Nanobody Mutations at a Helical Surface of MntR

A glutamate on a helix of MntR, a bacterial transcriptional regulator, marks the site studied here: it hydrogen-bonds to a run of backbone in the starting nanobody's CDR2 loop. The structures and binding outcomes described below come from computational prediction, and none has been measured.

The target sequence is: MSSSLEDYIEAVYSIYIKDNKVKAVDVARRLNVSRASVTEALQKLEQIGLINYGHYGTISVTDDGVKKAKEVIKKHETLSDFFENILGIEHELAEETACKIEHVIDNRILKKLEQHIKNYRLK

The starting nanobody is: EVQLVESGGGLVQPGGSLTLSCAASGFTSSRSVMAWYRQAPGKKRELVAYIYGEVNDDYMDSVKGRFTISRDNAKNSVYLQMNSLRAEDTAVYYCAKNAANTSYISEEAFAYWGQGTLVTVSS

Folding the sequences together gives this model.
Amino acid sequence: MSSSLEDYIEAVYSIYIKDNKVKAVDVARRLNVSRASVTEALQKLEQIGLINYGHYGTISVTDDGVKKAKEVIKKHETLSDFFENILGIEHELAEETACKIEHVIDNRILKKLEQHIKNYRLK
Amino acid sequence: EVQLVESGGGLVQPGGSLTLSCAASGFTSSRSVMAWYRQAPGKKRELVAYIYGEVNDDYMDSVKGRFTISRDNAKNSVYLQMNSLRAEDTAVYYCAKNAANTSYISEEAFAYWGQGTLVTVSS
């Protein structure tokens, strides 16, 4: 799945759990993208089974969509934790950098990073 | 000022389930470690589970597969779902939050503690 679609499913999920409803305008505002780009991304997410995109503009997240969103969030959290709490990087830079790297990091590397964080915490 | 208030403790039979809740107030970031500790009579307080963010959790070996920690940042709450309870799970359970700017999970790294909630597993 492309890095931009990962941002979209994460945004849709985050809005859904907060507001219990998702509108395309809210996704566009959150990601700072055009309404047209949002519509295209939502259609792709529906096509691959991560959301339901109803005729009346209703959006819900499937079980597969929740799983994928949580995987992206876990990558983000692991990277931001490492940058901020282990490397001492200030919060804003740690978050910005984690957002960029989370889409490209191999899961095998992430697991090594998770183990390193765990070992650090046990000291 | 950070305050942590536990609830949900009680008497339950072996094999039963309980959900502990920790209502938190006075903190503004989900980037700290929240944890459940427990202390049985005459024993040292021990880490049960911890969570960073929403999805990065870990558990002591004896509760893996039986206990689940979760966090609802919108409600500033942390939960411990305890299933398949055993007599050795009898303890006072404490919610704890580490100090800002530390990722250590040693007991000394936790700056804020609740009053505790008693869980008794007995037939």

The glutamate is target E77, and its backbone partners are binder E54, V55 and N56. CDR3 lies against target Y120, R121 and L122, near the end of the chain, while CDR1 reaches target H91 and E95. Each mutant is made from, and compared with, the best design up to that point, called the working design.

1. The first mutant combines R31N, N56W and S103G. Binder R31 rests on target H91 and forms a salt bridge with E95, N56 hydrogen-bonds to target E77 and T78, and S103 contacts target N85 and R121. The combination is predicted to be helpful and becomes the working design. W56 keeps hydrogen bonds to both partners and lies against target K74, E77, T78, E114, I117 and K118. N31 hydrogen-bonds to target H91, and G103 retains a backbone bond to target R121. A broad indole spanning two helical stretches is a plausible source of the gain, although no mutation is tested separately.

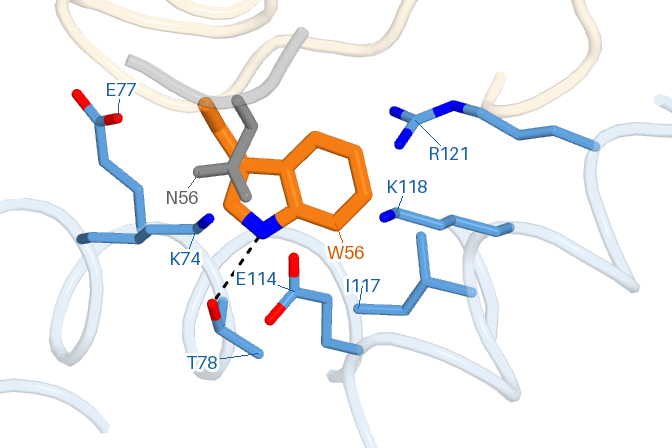
N56W is shown among target K74, E77, T78, E114, I117 and K118, with the old side chain gray, the new one orange and target residues blue. Here and below, any dashes link polar atoms that lie close in one sampled model; some don't hold up in repeat predictions, and the text doesn't count them.

2. Y52N, T102H and G103Q are made together. Binder Y52 lies on target E77 and D81 and hydrogen-bonds to S80, T102 grazes target N85, and the G103 backbone bonds to target R121. By the model, this mutant is far less likely to bind, and it is set aside. It cannot be placed reliably on the target. Loss of the aromatic ring or crowding at the glycine could be responsible.

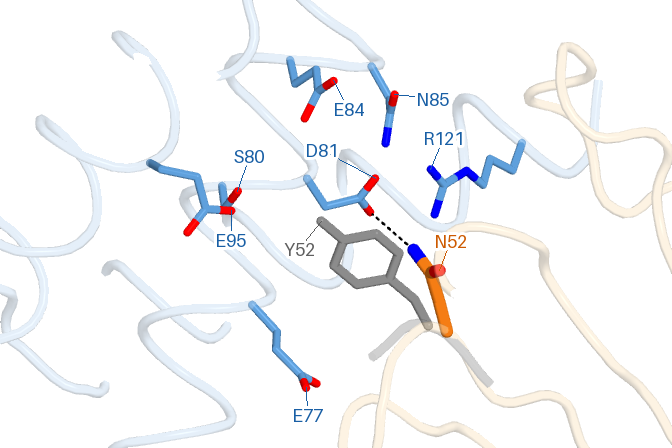
Y52N is shown with nearby target residues, including E77, S80 and D81.

3. V33M lengthens a CDR1 side chain that only brushes target R121. The change is predicted to be harmless but brings no advantage, so valine stays. M33 now packs against target R121 and binder I105 reaches target L122, while Y52 loses its hydrogen bond to target S80. These gains and losses may cancel.

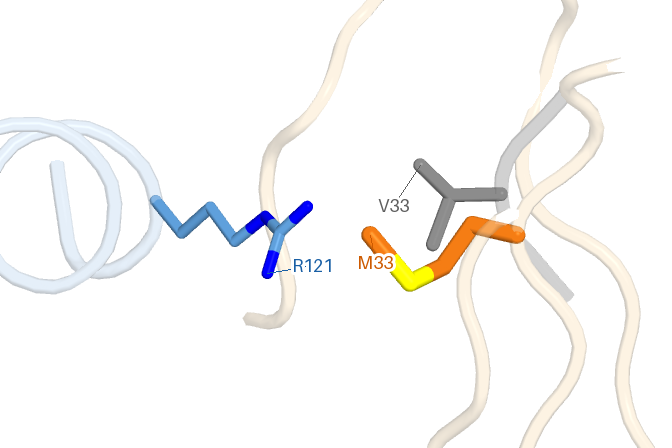
V33M is shown beside target R121.

4. The next mutant carries V55M, N101I and Y104R. Binder V55 sits against target I73 and K74 with its backbone bonded to E77, N101 lightly touches target E84 and N85, and Y104 leans on target Y120. The model makes binding much less likely, and the working design stands. No dependable complex emerges. Methionine may fit poorly in the valine's place, or the added arginine may be repelled by the target's basic terminal segment.

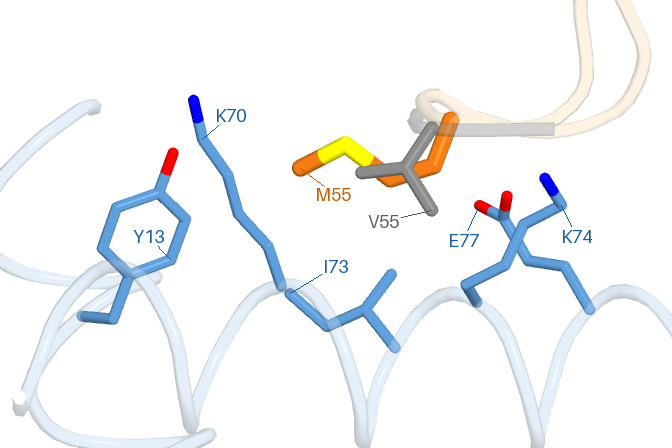
V55M is shown with target Y13, K70, I73, K74 and E77.

5. Y50E and I105W replace binder residues that both rest against target R121. The pair is predicted to be very harmful and is dropped. With no trustworthy placement, the cause is uncertain. Glutamate complements the arginine's charge but lacks the flat face of tyrosine, and tryptophan may be too large for position 105.

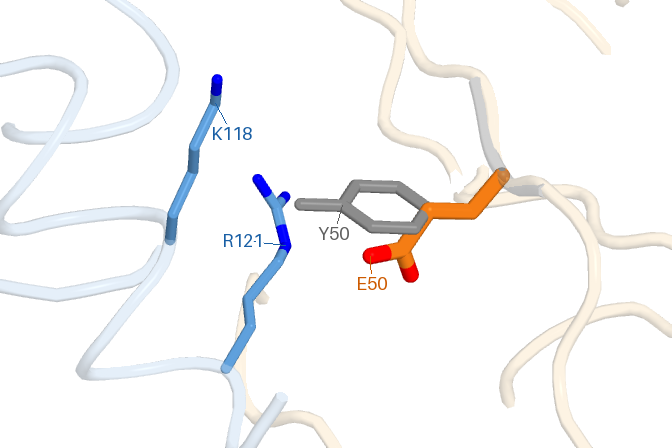
Y50E is shown near target K118 and R121, with the mutant laid onto the earlier design's pose.

6. Y104Q and I105V alter neighbours in CDR3, where the tyrosine contacts target Y120 and the isoleucine contacts target R121. This mutant is more likely to bind, by the model, and both mutations are carried forward. Q104 still lies on target Y120. V105 touches target R121 and L122 and makes a backbone-to-backbone hydrogen bond with R121. Smaller side chains may let the two main chains settle together, though the credit cannot be divided between the mutations.

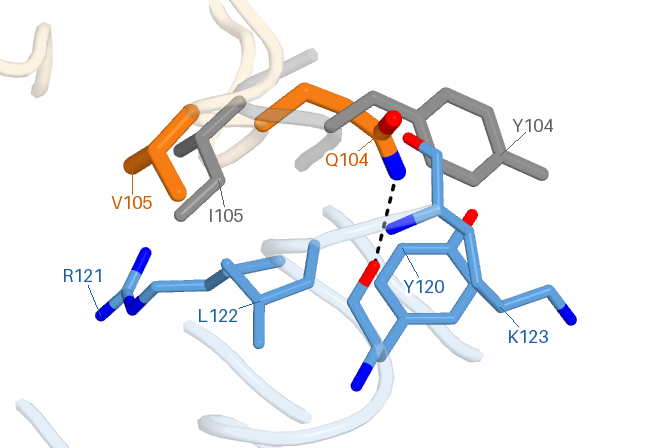
Y104Q and I105V are shown with target Y120, R121, L122 and K123.

7. Y52F is paired with T102Y. At this stage binder Y52 lies against target E77, D81 and R121, and T102 has only marginal contact with target N85. Predicted binding becomes far less likely, so neither is kept. The model finds no convincing arrangement of the two proteins. The Y52 hydroxyl may matter on this polar surface, even though the working design currently lacks its bond to target S80. Alternatively, a ring at position 102 may disturb CDR3.

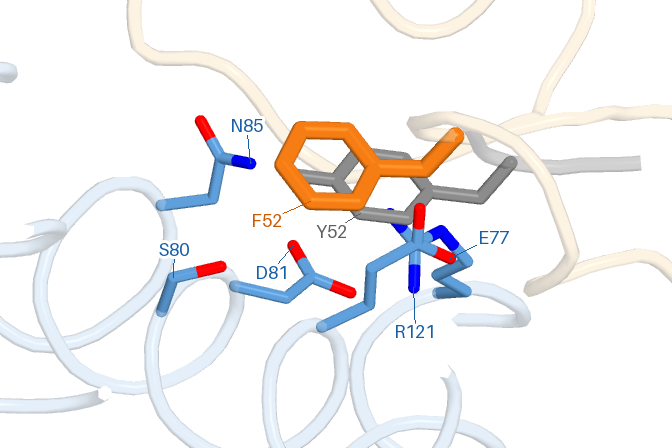
Y52F is shown with target E77, S80, D81, N85 and R121.

8. G53Y, V55M and G103V each add bulk. Binder G53 skims target E77, V55 contacts target K70, I73, K74 and E77, and G103 bonds through its backbone to target R121. Together they are predicted to be strongly harmful and are discarded. The binding geometry is left unresolved. Glycine permits backbone angles that other residues resist, so either loop may be distorted; V55M, shared with mutant 4, is also a suspect.

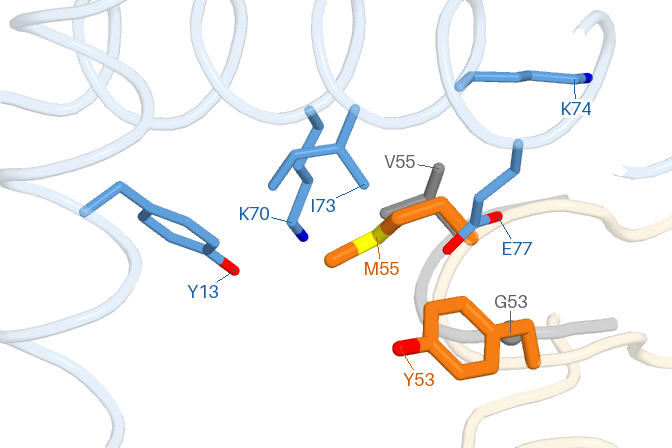
V55M and G53Y are shown with target Y13, K70, I73, K74 and E77.

9. V33I adds one carbon to the valine at the edge of target R121. The mutation is predicted to be helpful and joins the working design. I33 packs against the arginine, while binder Y52 gives up that contact and regains its hydrogen bond to target S80. Methionine also reaches R121, so contact alone does not explain the gain. Isoleucine probably supplies the extra reach while keeping valine's branched, less flexible shape.

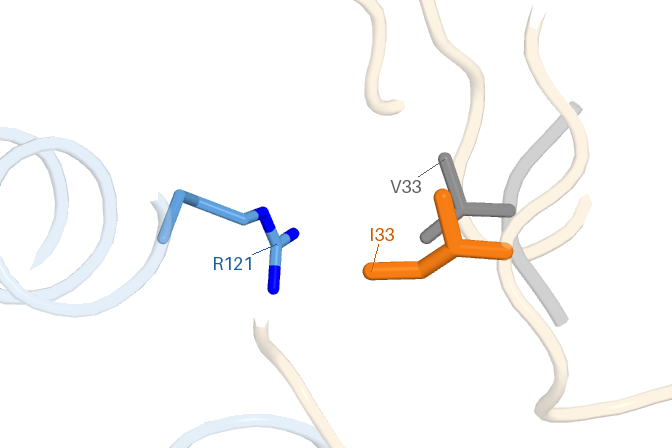
V33I is shown beside target R121.

10. This mutant contains E54G, N98T and T102Q. Binder E54 bonds through its backbone to target E77, N98 has no consistent partner on the target, and T102 grazes target N85. Binding is about as likely as before, by the model, and the mutations are not adopted. G54 preserves the backbone bond, T98 still lacks a partner and Q102 remains peripheral. Position 54 therefore appears to contribute mainly through its main chain.

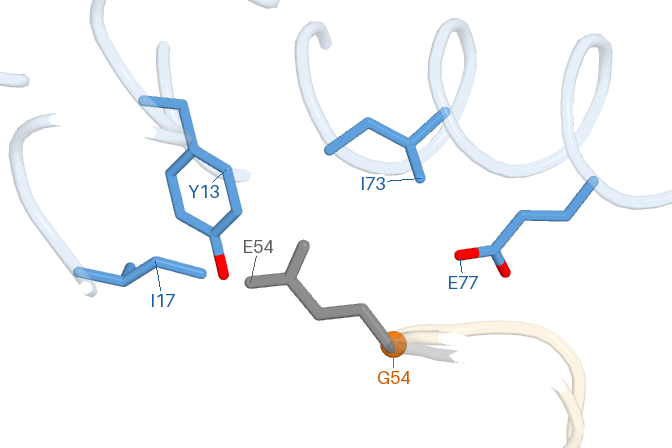
E54G is shown with target Y13, I17, I73 and E77.

11. Y50K replaces the binder ring that lies against target R121. The mutation is predicted to be severely harmful, and tyrosine is retained. No reliable complex is obtained. Lysine would bring a positive charge near the arginine, but the mutant carrying glutamate here also fares badly, so loss of aromatic packing is the simplest reason that fits both.

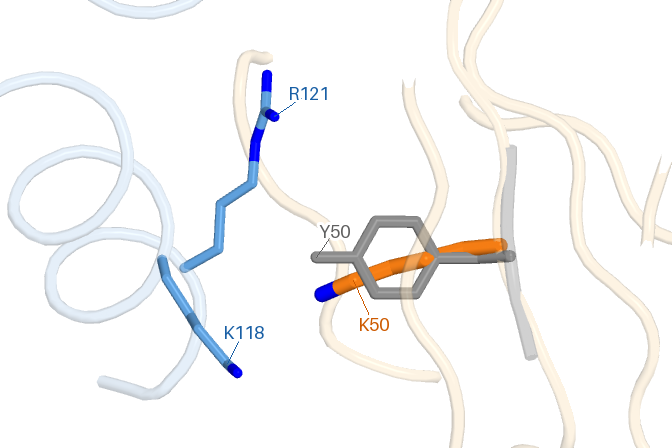
Y50K is shown with target K118 and R121.

12. D58E, T102N and S106Q are introduced together. Binder D58 forms a salt bridge with target K118, T102 brushes target N85, and S106 brushes target R121 and K123. By the model, the mutant is less likely to bind, and it is not kept. E58 preserves the salt bridge, and Q106 hydrogen-bonds to the backbone of target K123. However, binder Q104 loses its own bond to that backbone, V105 loses its main-chain bond to target R121, and V55 leaves target K70. The new glutamine may be pulling CDR3 out of register.

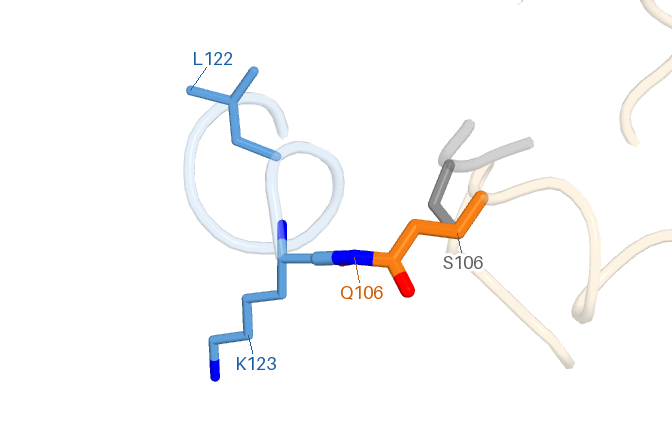
S106Q is shown with target L122 and K123.

13. Y52R, G53A and D58S all fall in CDR2. Binder Y52 contacts target E77, S80 and D81, G53 skims target E77, and D58 pairs with target K118. The predicted effect is very harmful, leaving the working design unchanged. The model cannot settle on a bound position. Although arginine might seem suited to the acidic patch, the mutant gives up a ring, a glycine and a salt bridge at once, and any of these could matter.

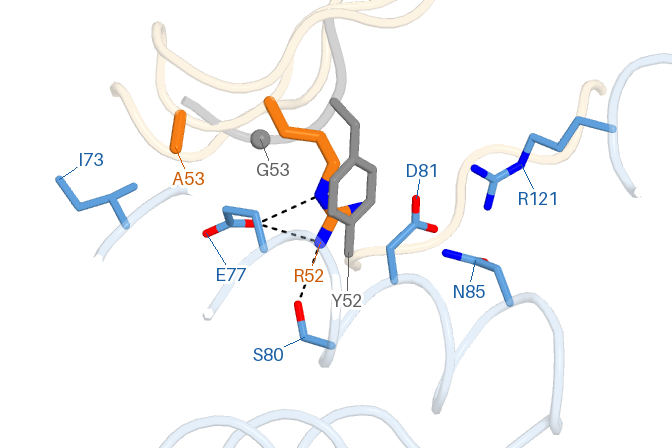
Y52R and G53A are shown with nearby target residues, including E77, S80 and D81.

14. S106D puts an acid in place of the serine that lightly touches target R121 and K123. It is predicted to be harmful, so serine stays. D106 forms no salt bridge and only grazes R121, while the hydrogen bond from binder Q104 moves from the backbone of target K123 to that of Y120. Both mutants that replace S106 lose the Q104 bond to K123, suggesting that a small residue here helps keep the loop aligned.

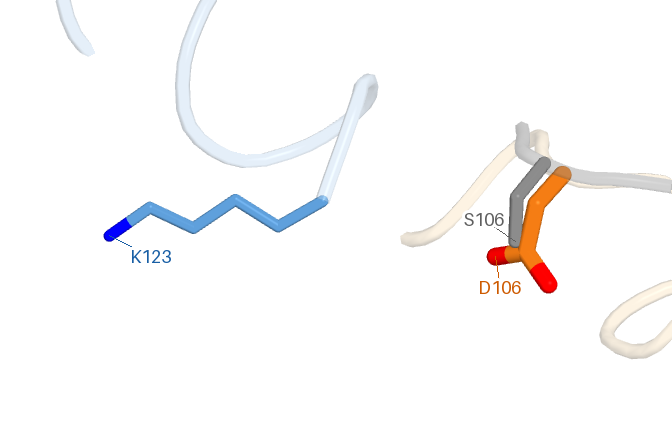
S106D is shown beside target K123.

15. V105P changes the binder residue that packs against target R121 and bonds to its backbone. The model rates this mutant far less likely to bind, and valine is kept. P105 lies on target Y120 instead. Binder G103 also loses its bond to target R121, and W56 loses its bond to target T78 and its packing against target K118. Proline has no amide hydrogen and restricts the backbone, which probably breaks the main-chain pairing and shifts the whole binder.

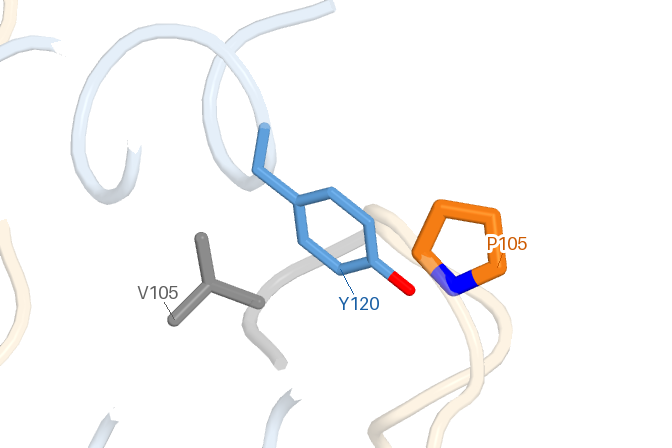
V105P is shown with target Y120, with the old binder laid onto the new pose.

16. T102Q alone lengthens the binder residue at the fringe of target N85. It is predicted to be harmless, with no clear benefit, and is not adopted. Q102 still scarcely touches N85. New contacts from binder Y52 to the backbone of target D81 and from Q104 to target R121 make no evident difference.

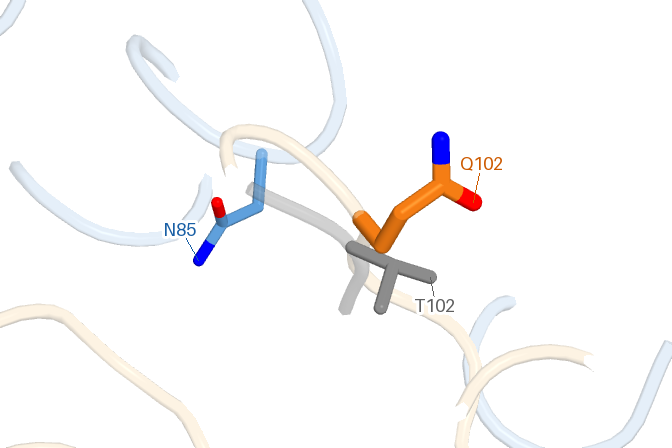
T102Q is shown beside target N85.

The best design overall is mutant 9, which carries R31N, V33I, N56W, S103G, Y104Q and I105V. By the model, it is far more likely to bind than the starting nanobody, although confidence in its predicted interface is only moderate.

Its sequence is: EVQLVESGGGLVQPGGSLTLSCAASGFTSSNSIMAWYRQAPGKKRELVAYIYGEVWDDYMDSVKGRFTISRDNAKNSVYLQMNSLRAEDTAVYYCAKNAANTGQVSEEAFAYWGQGTLVTVSS

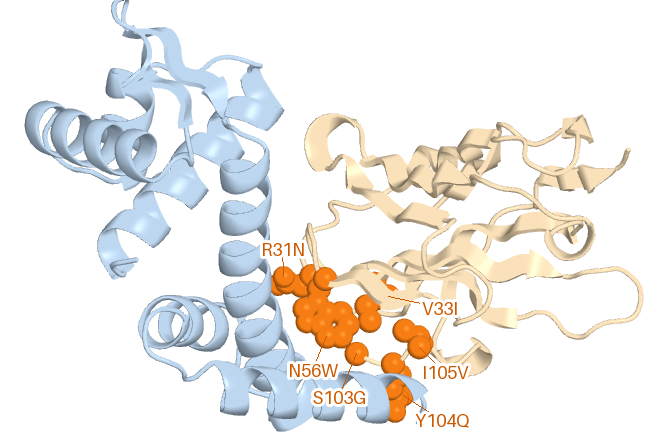
The final complex is shown with the target pale blue, the binder pale orange and the side chains that differ from the start as orange spheres.

The predictions favor a binder anchored around target E77 and R121. In CDR2, this means backbone hydrogen bonds from positions 54 to 56 to E77, a compact valine at 55, a broad tryptophan at 56 and an acid at 58 facing target K118. Tyrosine at 52 covers target E77 and D81 and bonds to S80. Around target R121, the favored binder residues are tyrosine at 50 and isoleucine at 33, each supported by a single mutation, along with glycine at 103 and a valine at 105 whose backbone is free to pair. Binder N31 and Q104 supply polar contacts at the edges, and the model tolerates glycine at 54 and glutamine at 102.

The predictions disfavor a charged residue at binder position 50, proline at 105 and aspartate at 106. Replacing Y52, enlarging G53 or G103, and placing methionine at 55 or glutamine at 106 also look unfavorable, but that evidence comes only from combined mutations.